# Reading a nanobody interface with a DUF4258 protein

The surface covered by this binder spans helices, strands and connecting loops, and it mixes hydrophobic side chains with positively charged ones. It belongs to a DUF4258 domain-containing protein from the Microgenomates group, and the binder is a nanobody. All structures and binding effects here are predicted by computation, and none has been measured.

Target sequence, possibly one domain of the protein: MDKNYGGIIWTNHAISRMRDRGIKQSDAWAVWKNPDKSEYSKSKGGWVYERTFGRVTIGVVAKKSENNEWLILSVWSRLR

Starting nanobody: QVKLQESGGGLVQPGESLTLSCAVSVRLDDVLANGWYRQAPGKQREMVASILRDGAAEYLDSVKGRFTVSRDNTKNTVKLQMNSLKPEDTAIYYCNALIITSAEGYDYWGQGTQVTVSS

Predicted structure:
Amino acid sequence: MDKNYGGIIWTNHAISRMRDRGIKQSDAWAVWKNPDKSEYSKSKGGWVYERTFGRVTIGVVAKKSENNEWLILSVWSRLR
Amino acid sequence: QVKLQESGGGLVQPGESLTLSCAVSVRLDDVLANGWYRQAPGKQREMVASILRDGAAEYLDSVKGRFTVSRDNTKNTVKLQMNSLKPEDTAIYYCNALIITSAEGYDYWGQGTQVTVSS
């Protein structure tokens, strides 16, 4: 996986989660780019973006760094 | 074009088992989620089982503990093991694949296989 995919920065943790969960980086990027739902989370230290594709929801945690660059901190998926 | 082909349906007695199989024309690694749905006469189609790439699965409450969904990436097949079958399980069973294409989710369906559990 590319740590700079889609013009944003992906942490090693986020890449590890995507690999373990079988989430494509292109799908997680689509969630960040065009979410259905967004909410800031103090506990996660960033924005929680979610998008639902049929019965599956993919989520990411993202924050904007001090250098004005987006960083993906975490990625997950769930059935609904 | 994505194609799904079910097999393994038939007529059985209550308490017996069946294994449904679904051949998928694309790599399962390209499928976001697979599922089995069923539709009985006069009823709406309902999700029976669904499974993610990592093996996380969810089931209709009435089939929990009796049905098991699985994926075999080597054979590009999805299976539904149906144990302790009951007359109320009688339906046409459809295989499903959910695929993200161009940032949109699309569902693909097989033609269905009849499962009949005699009363």

Numbering runs sequentially along each chain and follows no antibody scheme. Swaps are always in the nanobody, whose binding loops are CDR1, CDR2 and CDR3. Each mutant is built from and compared with the reference, the best design so far, which at first is the starting nanobody.

## 1. D107S

Problem: What happens when D107S replaces an acidic CDR3 side chain with a small, neutral one?

Solution: A large loss is predicted, and the reference stays. Asp107 forms a salt bridge with target Arg55, whereas the mutant has no reliable binding pose. Serine cannot balance arginine's charge, which may matter in this particular arrangement of neighbouring residues.

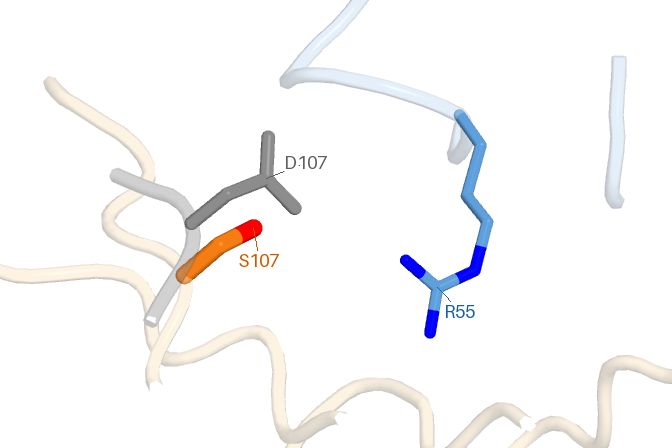
D107S is shown near target Arg55, with the old side chain gray, the new one orange and target residues blue. Only one of the repeated predictions is pictured each time, with dashes for its possible hydrogen bonds; the text goes by what most predictions agree on, which may be fewer bonds.

## 2. L52Y and A56Y

Problem: How does CDR2 respond to a pair of tyrosines, L52Y and A56Y?

Solution: The mutant underperforms badly in silico and is dropped. In the reference, Leu52 rests against target Val56, Arg78 and Leu79, while Ala56 only grazes Leu79. With the tyrosines, no convincing complex emerges. Crowding by the larger rings is plausible, but either swap could be responsible.

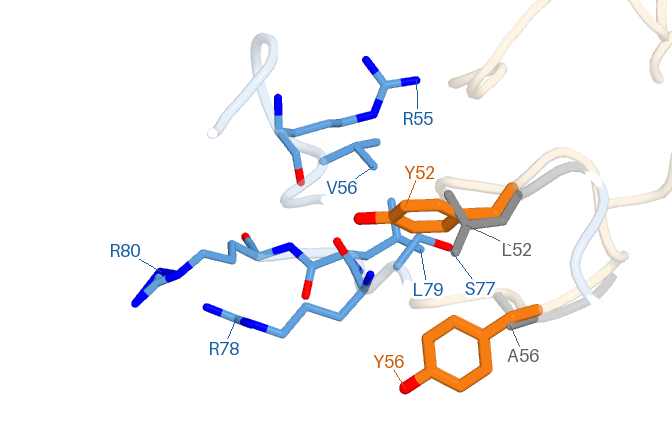
L52Y and A56Y are laid onto the earlier design's pose, near target Val56, Arg78 and Leu79.

## 3. D30E and S50Q

Problem: What follows from lengthening two polar side chains, with D30E in CDR1 and S50Q in CDR2?

Solution: The pair is predicted to be strongly deleterious and is set aside. Asp30 makes a salt bridge with target Lys24, and Ser50 hydrogen-bonds to target Arg55 while touching Leu79. The mutant's placement is uncertain. Glutamate keeps the charge, so the bulkier glutamine is the likelier suspect, though neither is tested alone.

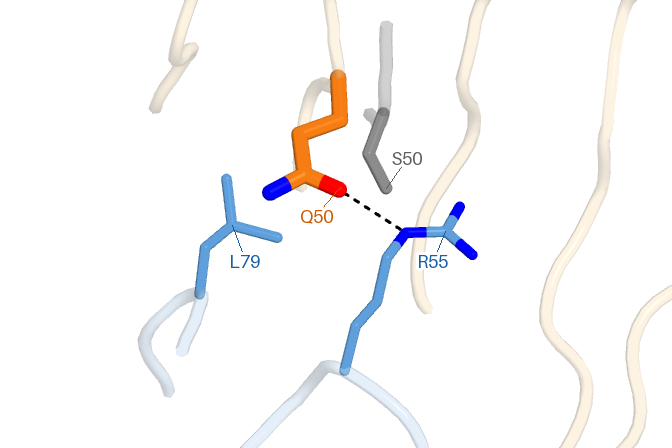
S50Q is shown beside target Arg55 and Leu79.

## 4. E58K

Problem: What does reversing a CDR2 charge with E58K do?

Solution: It brings a predicted gain, and the mutant becomes the reference. Glu58 lies against target Leu79. Lys58 keeps that contact, extends along target Arg80 and donates a hydrogen bond to its backbone, which a charged glutamate cannot do. Nanobody Arg53 also settles against target Lys24. The added contacts may contribute, as may the removal of the carboxylate.

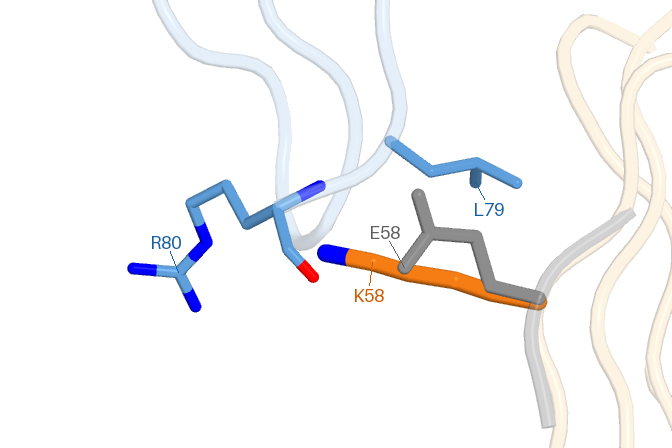
E58K is shown with target Leu79 and Arg80.

## 5. G35P and N96I

Problem: How does the design fare with G35P in CDR1 and N96I in CDR3?

Solution: It underperforms severely in silico, leaving the reference unchanged. Gly35 brushes target Arg55 and Asn96 hydrogen-bonds to it, but the mutant cannot be placed with confidence. Isoleucine has no polar group for that bond, and proline restricts a backbone that glycine leaves flexible. These possible causes cannot be separated here.

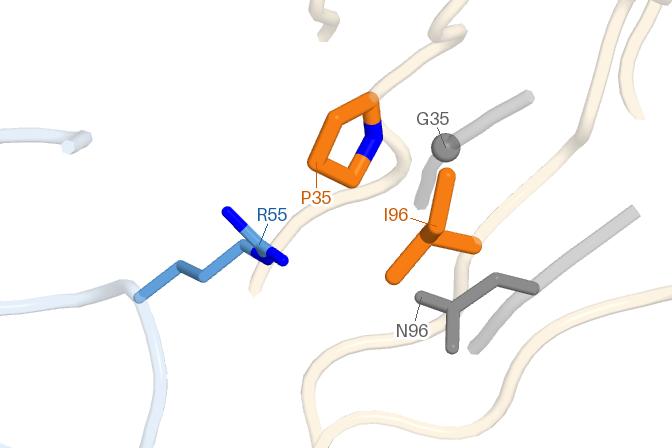
N96I and G35P are shown around target Arg55.

## 6. D29E

Problem: What is the effect of D29E, which lengthens an acidic side chain in CDR1?

Solution: The swap is predicted to be neutral and is not kept. Aspartate and glutamate alike make only glancing contact with target Lys24. The extra reach creates no salt bridge, suggesting that this position is peripheral.

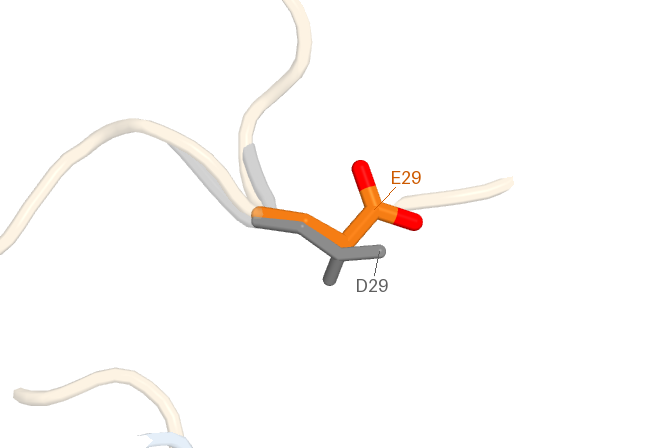
D29E is shown with no target residue close enough to draw.

## 7. D54N

Problem: What happens when D54N turns a CDR2 carboxylate into an amide?

Solution: Predicted binding hardly changes, so the reference stands. Both Asp54 and Asn54 lean on target Arg21. An acid beside an arginine might look important, but these two form no salt bridge, and a neutral group of similar shape appears to serve equally well.

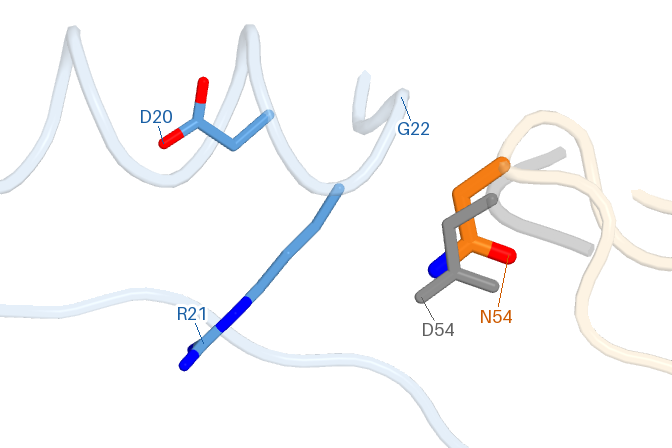
D54N is shown near target Asp20, Arg21 and Gly22.

## 8. K58L

Problem: How does K58L, which makes this CDR2 position hydrophobic, compare with the reference?

Solution: The two perform about equally in silico, and lysine stays. Leu58 retains the contact with target Leu79 but loses the packing and backbone hydrogen bond at Arg80. Nanobody Arg53 also stops packing against target Lys24, although their like charges remain close. Those contacts therefore seem dispensable, and the earlier gain may owe more to removing glutamate than to adding lysine.

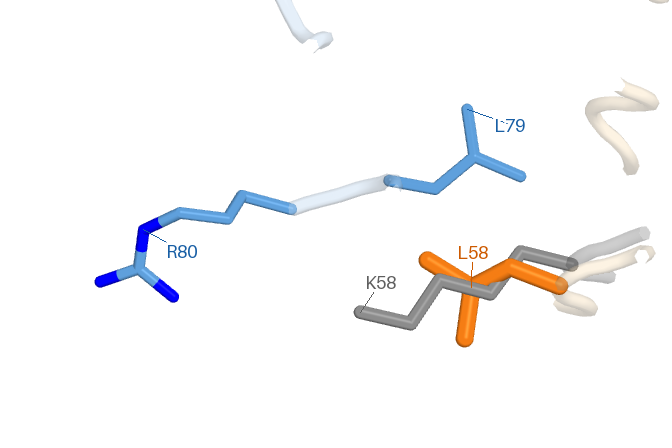
K58L is shown with target Leu79 and Arg80.

## 9. N34Y

Problem: What does an aromatic ring do in CDR1 when introduced by N34Y?

Solution: The swap is predicted to be deleterious and is discarded. Nanobody Asn34 and its replacement both make a backbone hydrogen bond with target Arg55. Nanobody Arg53 loses its packing against target Lys24, but that also happens in the neutral K58L mutant. The contacts leave this loss unexplained.

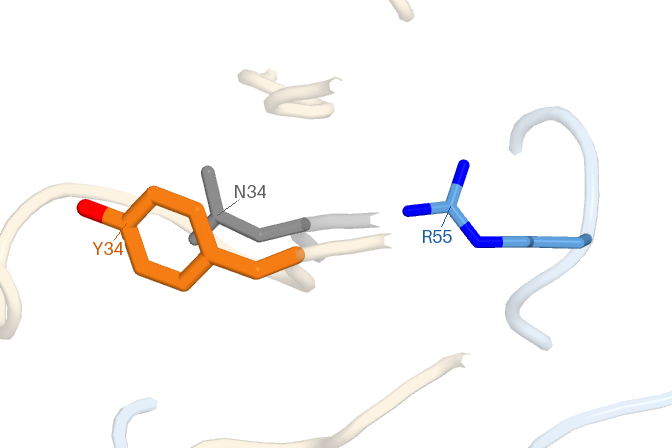
N34Y is shown beside target Arg55.

## 10. D29S, D54N and A103V

Problem: What comes of one swap in each loop, D29S in CDR1, D54N in CDR2 and A103V in CDR3?

Solution: This mutant outperforms the reference in silico, and all three swaps carry forward. Ser29 still only skims target Lys24, and Asn54 still leans on Arg21. Val103 keeps alanine's backbone hydrogen bond to target Arg51 and adds packing against target Trp29, Ala30, Lys33 and Asn34.

Elsewhere, nanobody Leu32 reaches target Ile58, and nanobody Lys58 hydrogen-bonds to the backbone of target Leu79. Nanobody Ser50, Leu52 and Arg53 lose packing against target Leu79, Arg78 and Gly22, respectively. Valine's better coverage of the helical surface is an appealing explanation, especially as D54N alone is neutral, but its contribution is not isolated.

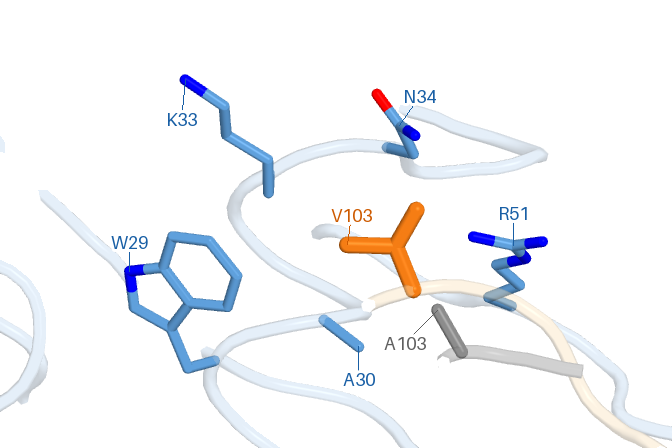
A103V is shown with target Trp29, Ala30, Lys33, Asn34 and Arg51.

## 11. L32Y and L98P

Problem: What happens when two leucines change, through L32Y in CDR1 and L98P in CDR3?

Solution: The predicted loss is large, and neither swap is kept. Both leucines sit on target Phe53 and Val56, with Leu32 also touching target Ile58. No dependable pose is found for the mutant. Tyrosine may fit this hydrophobic patch poorly, or proline may shorten the contact and distort CDR3.

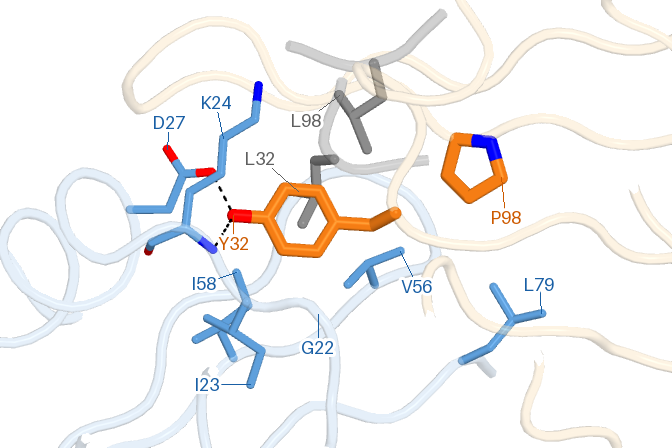
L32Y and L98P are shown with target residues including Asp27, Val56 and Ile58.

## 12. T101I

Problem: How does T101I, exchanging a CDR3 hydroxyl for more hydrocarbon, affect the design?

Solution: It is predicted to be beneficial and joins the reference. Neither Thr101 nor Ile101 makes lasting contact with the target, although nanobody Arg53 regains its packing against target Gly22. An indirect effect on loop shape is possible, but the contacts offer no clear explanation.

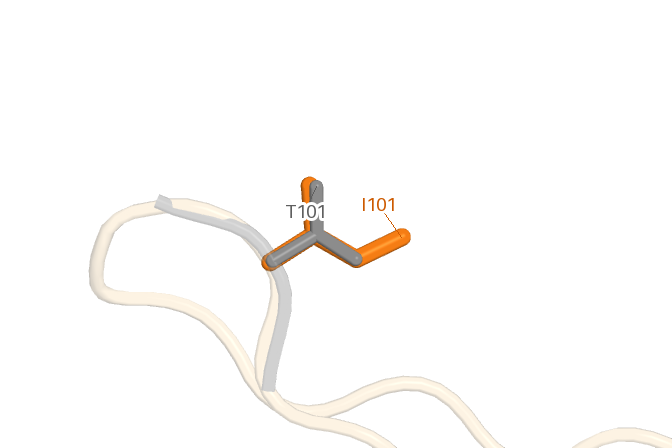
T101I is shown with no target residue near enough to draw.

## 13. V103D

Problem: What is the result of placing an acid in CDR3 with V103D?

Solution: The mutant underperforms in silico, so valine remains. Asp103 keeps the backbone hydrogen bond to target Arg51 and adds a salt bridge with it, while nanobody Lys58 regains its bond to the target's Arg80 backbone. However, valine's packing against target Trp29 and Lys33 disappears, leaving Ala30. Hydrophobic coverage here seems worth more than the new charge pair.

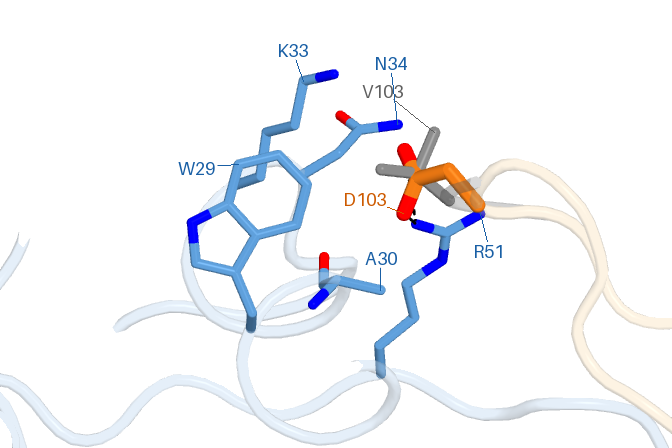
V103D is shown with target Trp29, Ala30, Lys33, Asn34 and Arg51.

## 14. D30E, L52F and N54W

Problem: How do three larger side chains fare, with D30E in CDR1 and L52F and N54W in CDR2?

Solution: Together they give a predicted loss and are rejected. Glu30 preserves the salt bridge to target Lys24, and Phe52 preserves leucine's contacts with target Val56 and Leu79. Trp54 moves onto target Ser77, giving up asparagine's packing and backbone hydrogen bond at Arg21. Nanobody Arg53 also loses its packing against target Gly22. The contacts point toward tryptophan, but the blame may be shared.

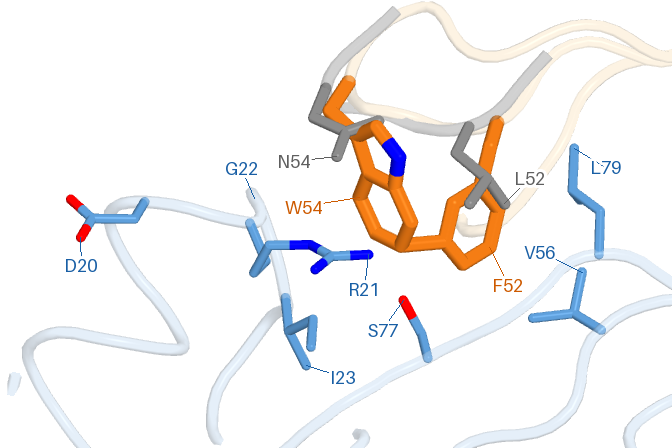
N54W and L52F are shown with target residues including Arg21, Val56, Ser77 and Leu79.

## 15. S50E and R53W

Problem: What do S50E and R53W do together in CDR2?

Solution: They are predicted to be highly deleterious, and the reference holds. Ser50 contacts target Arg55 and Leu79, while Arg53 hydrogen-bonds to the backbone of target Gly22 and lies against Gly22 and Lys24. The mutant yields no trustworthy pose. Glutamate could be too long despite the nearby positive charge, or tryptophan could be a poor substitute for flexible arginine.

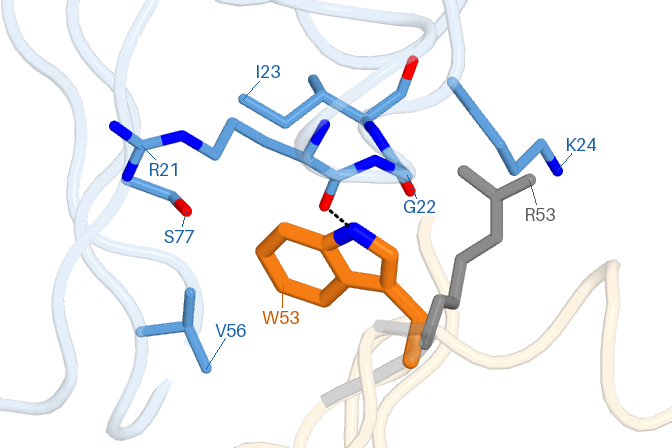
R53W is shown with target residues including Arg21, Gly22 and Lys24.

## 16. S50T and D107S

Problem: What happens when S50T in CDR2 is combined with D107S in CDR3?

Solution: The mutant outperforms the reference in silico and replaces it. Thr50 touches target Leu79 but lacks serine's contacts with Arg55, and Ser107 has no persistent target contact in place of the salt bridge. Nanobody Asn34, Tyr37 and Asn96 also lose their hydrogen bonds to target Arg55, which now packs against framework Met47.

The arginine appears to have moved, perhaps making an acidic partner unnecessary. Since D107S alone causes a large predicted loss in the starting design, its effect depends on context. That context could be Thr50, the swaps accumulated earlier, or both.

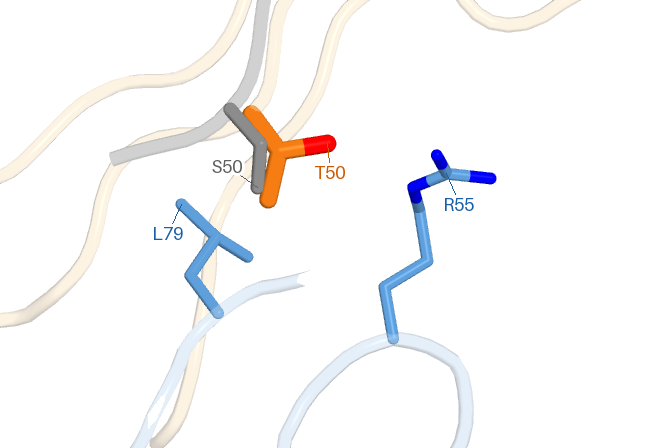
S50T is shown beside target Arg55 and Leu79.

## 17. A33T

Problem: What does A33T achieve by adding a branched side chain in CDR1?

Solution: It is predicted to be neutral and is not adopted. Ala33 scarcely reaches target Val56, whereas Thr33 packs against it. An extra contact need not improve a design, and here the cost of accommodating a hydroxyl may offset it.

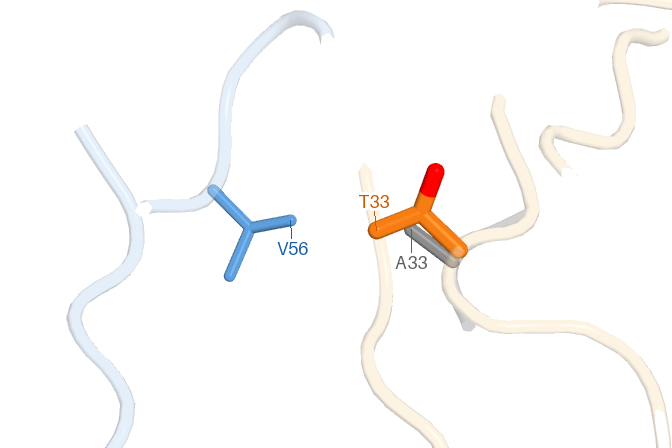
A33T is shown next to target Val56.

## What this target wants from a binder

The best design is mutant 16, carrying D29S, S50T, D54N, E58K, T101I, A103V and D107S. It far outperforms the starting nanobody in silico, and its interface is predicted with confidence.

Final nanobody: QVKLQESGGGLVQPGESLTLSCAVSVRLSDVLANGWYRQAPGKQREMVATILRNGAAKYLDSVKGRFTVSRDNTKNTVKLQMNSLKPEDTAIYYCNALIIISVEGYSYWGQGTQVTVSS

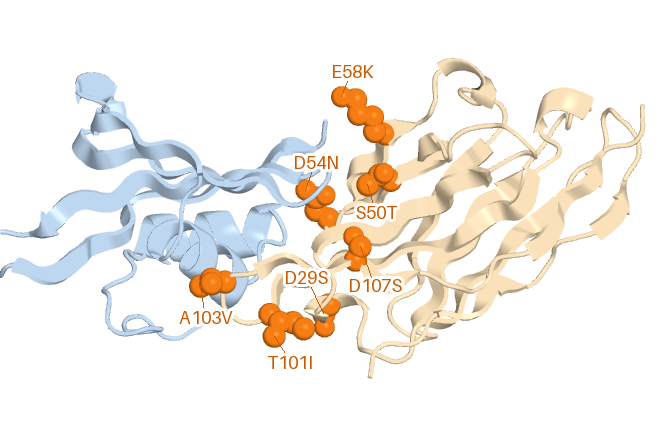
The whole final complex is shown with the target pale blue, the binder pale orange and the side chains that differ from the start as orange spheres.

The predictions favor hydrophobic coverage of the target's strands. Nanobody Leu32, Leu52, Leu98 and Ile100 together cover target Phe53, Val56, Ile58 and Leu79. At nanobody position 103, compact, nonpolar valine suits the surface around target Trp29, Ala30 and Lys33. Isoleucine is preferred to threonine at 101 for reasons that remain unclear.

Polar contacts surround this packing in the model. Nanobody Asp30 and Glu104 pair with target Lys24 and Arg51, while nanobody Arg53 and Asn54 bond to the backbone of target Gly22 and Arg21. Near target Leu79, the predictions favor a small residue at nanobody position 50 and lysine or leucine over glutamate at 58. Target Arg55 can either sit among polar partners including nanobody Asp107 or rest on nanobody Met47, as it does with Thr50 and Ser107.

The predictions argue against aspartate at nanobody position 103, tyrosine at 34, and removing Asp107 from the starting design on its own. More tentatively, because these swaps are only tested in combination, they disfavor long side chains at 50, aromatic rings at 32, 52 to 54 and 56, isoleucine at 96, and proline at 35 or 98.